# A nanobody against a Campylobacter concisus sel1 repeat protein

Target, a sel1 repeat family protein from Campylobacter concisus: MALANFIQEELGDEVQSFAINNTLCNKKYAPGCYNVGWMIERTGGDIGEMMEYYERSCKLGYVGGCARAAWLYEGNFNENRYEQVKKDAKKAKQMRKKACELGDKQSC

Starting nanobody, numbered sequentially along the chain: QVQLQESGGGLVQAGGSLRLSCAASRSGSRLYDANWYRQPPGMQRELVATITYRDSTNYADSVKGRFTISRDRARNTVYLQMNSLKPEDTGVYYCNADARDSDEGFYHWYWGQGTQVTVSS

The two are predicted to dock like this:
């Protein structure tokens, strides 16, 4: 709750557009799914939901979702940010491969 | 499109200090979370430090106590203060930061071009 209020004060329209981005995501607009995951991450929301939205954005073809999911599955400093994202090197590699195919050269 | 520019690299003797800066090319493209990576010669790029939008920080074990990541919100700039530098700190340092593209309204992670840090014995 307090983190969500901070994000609203700093983000303004993005917090107000959570419902809009979720609607876009439900209509299979991949960047909408990414933005929902982004908002969940910044507000300290449910980790499982966060990962589901990032992975959905990846499946729908948004490179940002693939790269972010991979980064989180790689376990980069997870203990202080994402305690519930279990490191999964196999999923991370799969997500990096998809990101590379979608144009993220850093994932190649 | 947001572009990140690193600066502050160079040649320094062991034991010396450098401060790296990472700034967005467009004013108003606020940086949220940010990372510093480095790529030592002939090796894979590795994560060095992270800072969240709320200024929570984390570091690789190899740099804890010597490096400090920070930000100046007014200047929209992220820094890496590197003290007690060692030859093994040599490499290209990359800024990686999360920003919003004001034209598209979507968040994206951007990379800088890199800045060389060389620590001589």

All structures and binding effects here come from computation, not measurement.

## CDR1, CDR2 and CDR3

Binder Y32 rests on target W38, and binder R54 on target F6. What does Y32->V + R54->K do?

Prediction: The pair impairs binding, so the starting design remains the running best. V32 still meets target W38, but K54 finds no steady partner. Either smaller side chain could be responsible.

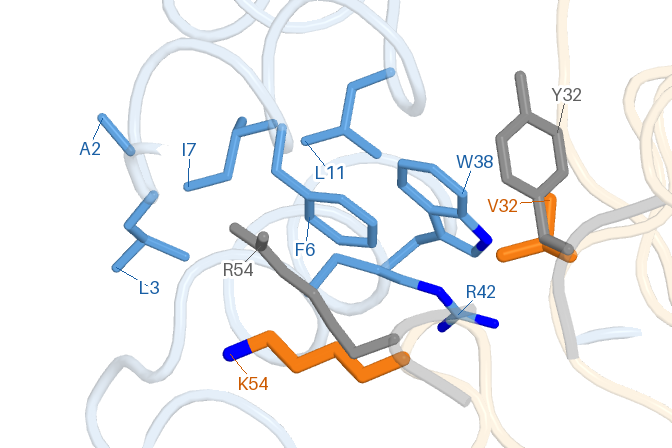
Y32->V + R54->K near target F6 and W38, with old side chains gray, new ones orange and target residues blue. Here and below, any dashes link polar atoms that lie close in one sampled model; only those that persist from model to model count as bonds in the text.

Binder A34 and R100 have no steady contacts, while W109 lies against target R68. How does A34->V + R100->F + W109->F fare?

Prediction: This design binds better and becomes the running best. The pose shifts: F109 packs against target A67, R68 and W71, F100 reaches target N5, and V34 makes no steady contact. Added ring packing may help, though this step cannot apportion the credit.

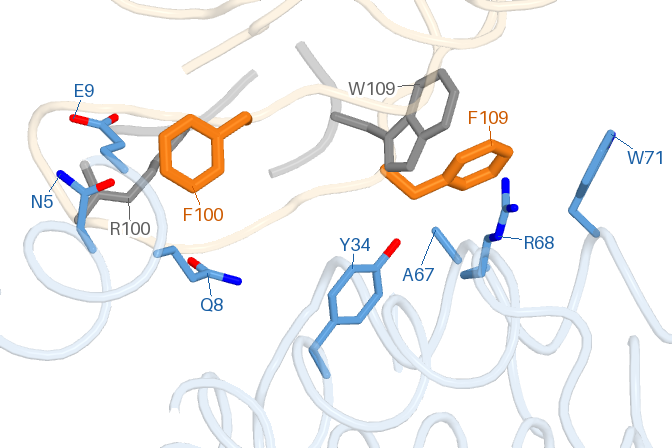
W109->F + R100->F near target N5, A67, R68 and W71.

Binder F106 touches target Y29 and P31. Binder Y107 touches target Y34, N35 and W38, and its backbone hydrogen-bonds to target N35 and Y62. What follows from F106->L + Y107->R?

Prediction: Binding is much weaker, and both substitutions are dropped. In a shifted pose, L106 keeps only target P31 and R107 only target W38. Losing ring packing and backbone bonds together probably explains the cost.

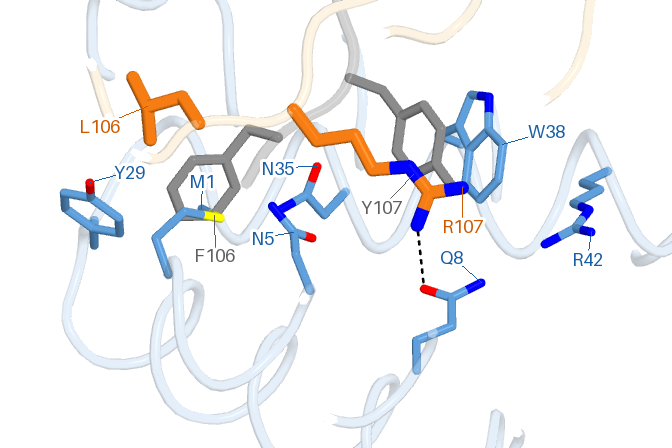
F106->L + Y107->R near target Y29, N35 and W38.

## CDR3 along the aromatic face

Binder H108 packs against target Y62 and hydrogen-bonds to it. What happens with H108->T?

Prediction: Affinity is enhanced, and T108 joins the running best. It still touches target Y62, and its backbone bonds to target Y34. A smaller side chain may let the loop settle closer.

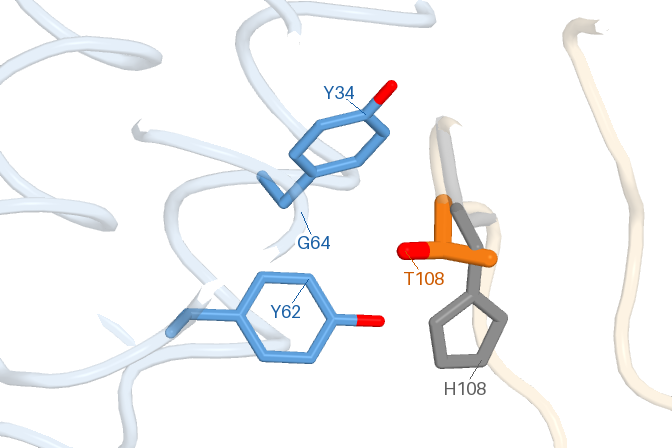
H108->T near target Y34 and Y62.

With binder T108 placed against those two target tyrosines, what does T108->Y do?

Prediction: The variant binds worse, so threonine stays. Y108 only grazes target Y34 and Y62, and the backbone bond is gone, suggesting little room for a ring.

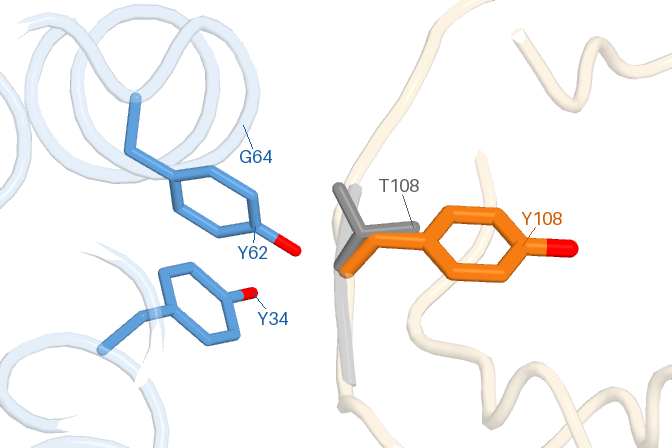
T108->Y near target Y34 and Y62.

Binder Y107 now contacts target N5, Y34 and W38, alongside its two backbone bonds. Does Y107->F change binding?

Prediction: The substitution is harmless but brings no gain, and is not kept. F107 loses target N5 and retains the rest, so the hydroxyl appears dispensable.

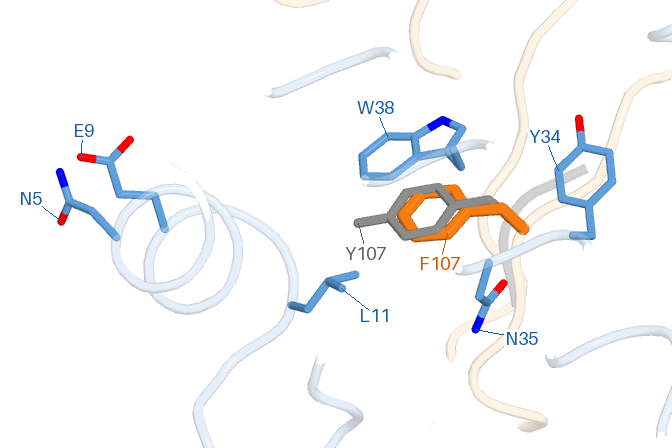
Y107->F near target N5, Y34, N35 and W38.

Binder A99 has no steady contact, and Y107 sits as before. What about A99->I + Y107->F?

Prediction: Binding improves, and both enter the running best. F107 adds target E10 and L11, and the backbone of binder G105 bonds to target N35. Since Y107->F alone is neutral, I99 probably matters, alone or with F107. It has no steady target contact and may shape the loop instead.

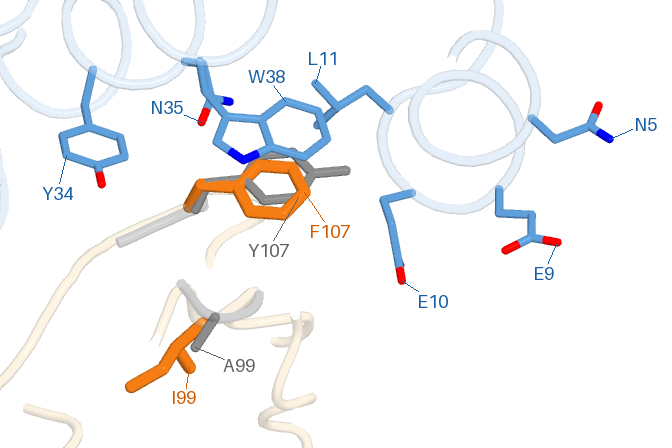
A99->I + Y107->F near target E10, L11, Y34 and W38.

Binder F109 lies against target A67, R68 and W71. How does the reversal F109->W fare?

Prediction: Affinity is greatly reduced, and F109 stays. Tryptophan touches the same residues, but the pose shifts and binder Y37 and R45 lose their hydrogen bonds to target N76. The larger ring seems to fit only by displacing the framework.

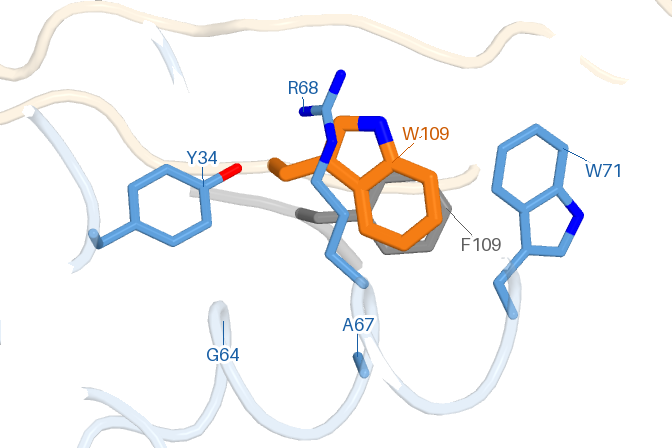
F109->W near target A67, R68 and W71.

Binder T108 touches target Y62 and makes its backbone bond to target Y34. What does the similarly shaped T108->V do?

Prediction: It is harmful and is discarded. V108 keeps target Y62, but the backbone bond disappears, as does the salt bridge from binder D98 to target R68. Small size is apparently not enough, and threonine's hydroxyl may help too.

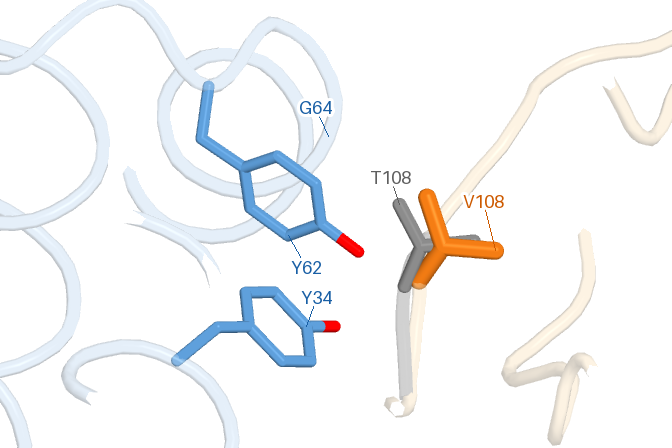
T108->V near target Y34 and Y62.

## The tip and base of CDR3

Binder E104 has no steady target contact. Does E104->T matter?

Prediction: Binding is stronger, and T104 is carried into the running best. It has no steady contact either. Binder N58 regains a hydrogen bond to target N78, while T108 loses its backbone bond, which is therefore unlikely to be essential. The contacts do not clearly explain the gain.

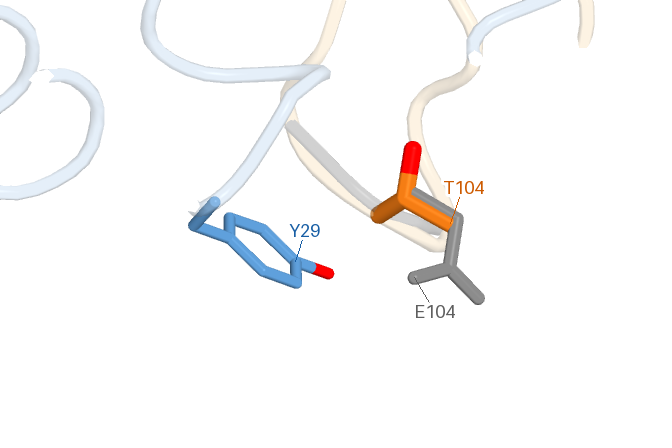
E104->T near target Y29.

Binder F106 now nestles among target L24, Y29, P31, G32 and N35. What comes of F106->M?

Prediction: The design binds worse, so F106 remains. Methionine reaches only target Y29 and P31. A flexible chain probably covers this patch less well than a flat ring.

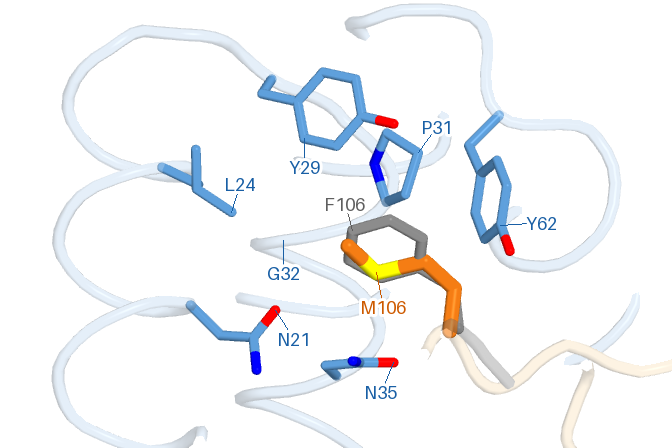
F106->M near target L24, Y29, P31, G32 and N35.

Binder N96 just brushes target W71. What is the effect of N96->H?

Prediction: Binding is severely impaired, and N96 is retained. H96 packs against target W71, but binder Y110 loses target V63. The ring may crowd the base of the loop, so a new contact need not be a gain.

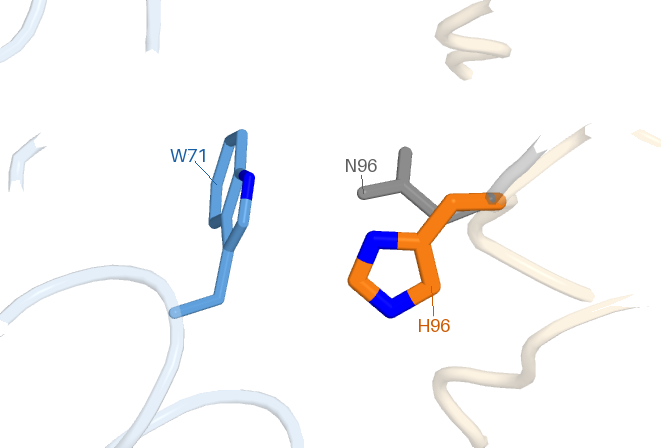
N96->H near target W71.

Binder Y32 touches target W38, and the G105 backbone bonds to target N35. Binder F107 touches target Y34 and W38, with backbone bonds to target N35 and Y62. What does Y32->R + G105->Y + F107->P do?

Prediction: Binding is far weaker, and none is kept. No reliable bound pose emerges. Proline cannot donate a backbone hydrogen bond, which is one possible cause, but the substitutions are not separated.

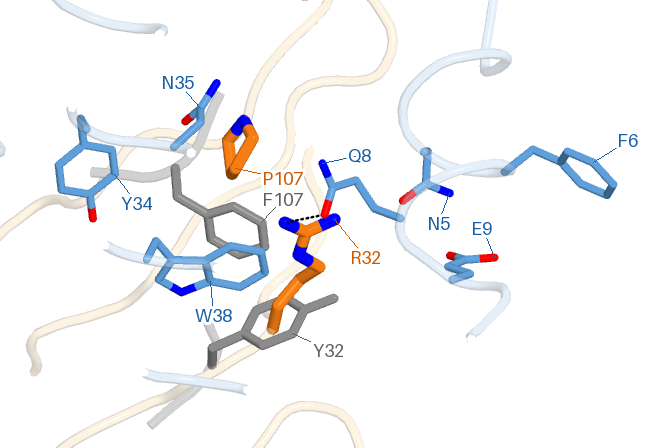
F107->P + Y32->R near target Y34, N35 and W38.

Starting from those same contacts of binder F107, what does F107->A do alone?

Prediction: Affinity is about the same, and the running best keeps F107. Alanine still touches target Y34 and W38 and holds both backbone bonds. The main chain seems to matter more here than the ring.

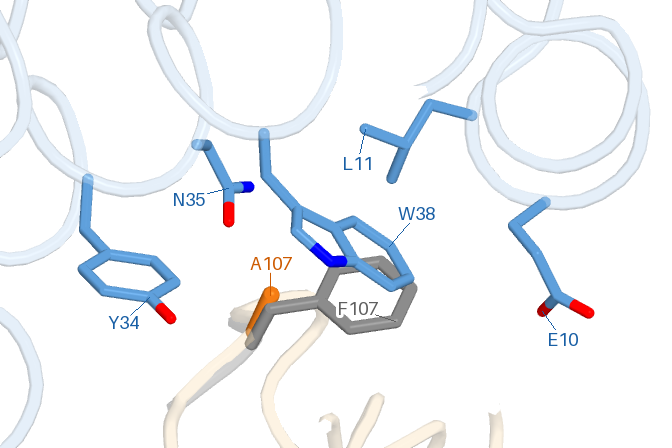
F107->A near target Y34, N35 and W38.

## CDR2, CDR1 and their partners in CDR3

Binder N58 packs against target N78 and hydrogen-bonds to it. How does N58->Q compare?

Prediction: It makes little difference and is not adopted. Q58 only skims target N78 and E79, suggesting that the hydrogen bond contributes little.

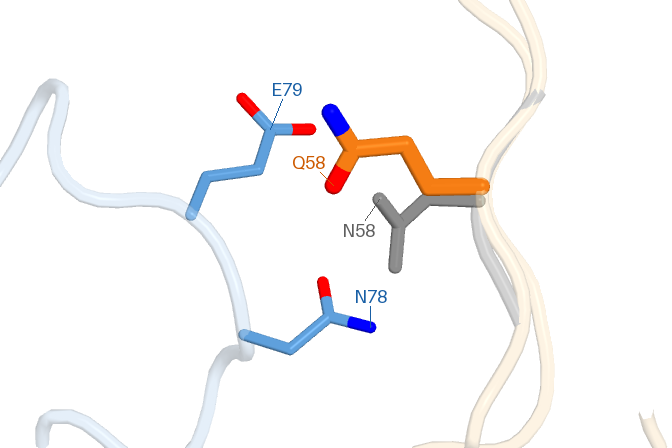
N58->Q near target N78 and E79.

Binder D33 forms salt bridges with target R42 and R81, F106 fills the patch around target P31, and T108 touches target Y62. What follows from D33->W + F106->Y + T108->Y?

Prediction: The variant binds much worse and is set aside. The pose shifts, and W33 trades the salt bridges for packing on target L11 and R42. Y106 keeps only target Y29 and P31, and Y108 hardly reaches target Y62. T108->Y is unfavorable alone, and the lost charge pairing may add to that.

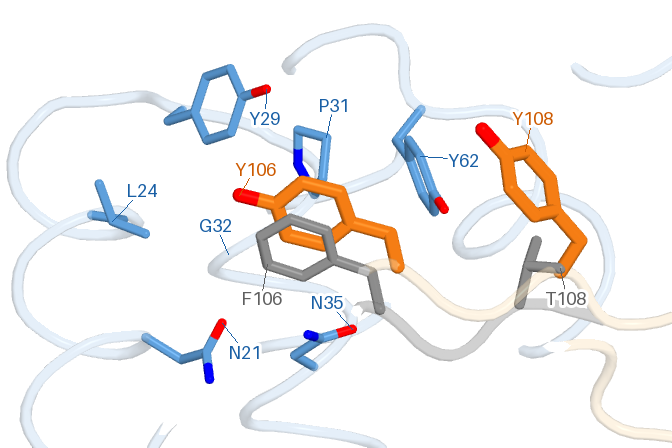
F106->Y + T108->Y near target Y29, P31 and Y62.

Binder D33 and F106 hold those same contacts, while Y53 has no steady partner. What about D33->V + Y53->L + F106->R?

Prediction: Affinity drops sharply, leaving the running best unchanged. The complex cannot be modelled with confidence. Removing the acid and putting a charge into a largely nonpolar patch are both plausible causes.

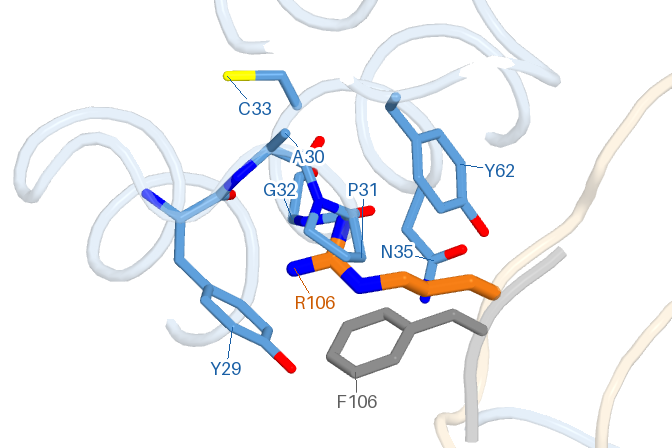
F106->R, laid onto the running best's pose, near target Y29, P31 and N35.

Binder R30 makes no steady contact. Does reversing its charge with R30->E change anything?

Prediction: Binding is essentially unchanged, and R30 stays. E30 also lacks a steady partner, consistent with a position outside the interface.

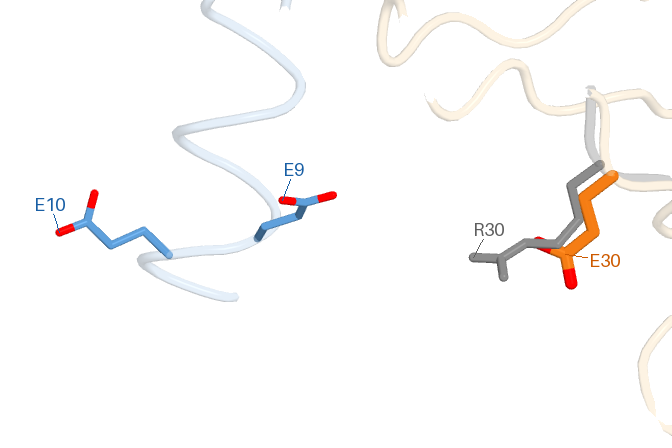
R30->E near target E9 and E10.

## What this target wants

The best design carries A34->V + A99->I + R100->F + E104->T + Y107->F + H108->T + W109->F and is predicted to bind far better than the start.

Its sequence: QVQLQESGGGLVQAGGSLRLSCAASRSGSRLYDVNWYRQPPGMQRELVATITYRDSTNYADSVKGRFTISRDRARNTVYLQMNSLKPEDTGVYYCNADIFDSDTGFFTFYWGQGTQVTVSS

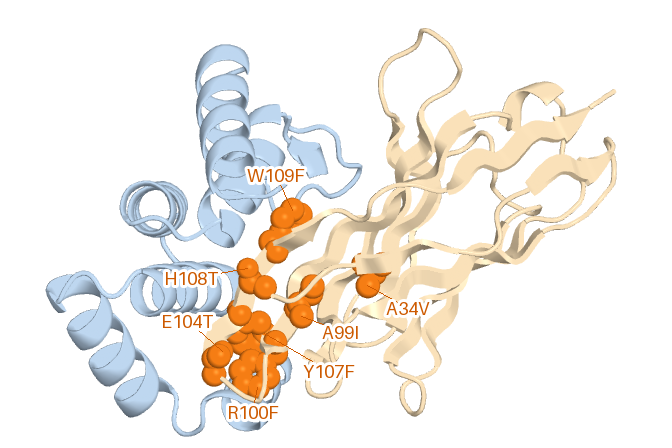
The final complex, with the target pale blue, the binder pale orange and side chains that differ from the start as orange spheres.

The predictions favor an interface carried by CDR3. Binder position 106 prefers phenylalanine for the patch around target Y29 and P31, and 109 prefers phenylalanine against target A67, R68 and W71. Position 108 favors small, polar threonine beside target Y62. Position 107 accepts tyrosine, phenylalanine or alanine, all of which preserve its backbone bonds to target N35 and Y62. I99 and T104 appear helpful without steady contacts of their own.

Around this loop, the favored model pairs binder D33 and D98 with target arginines, rests binder Y32 on target W38, and bonds framework Y37 and R45 to target N76, though none of these is tested alone.

The predictions argue against histidine at binder position 96, methionine at 106, tyrosine or valine at 108, and tryptophan at 109. Replacing D33, or placing arginine at 106 or 107 or proline at 107, also looks risky, but that evidence comes only from combined substitutions.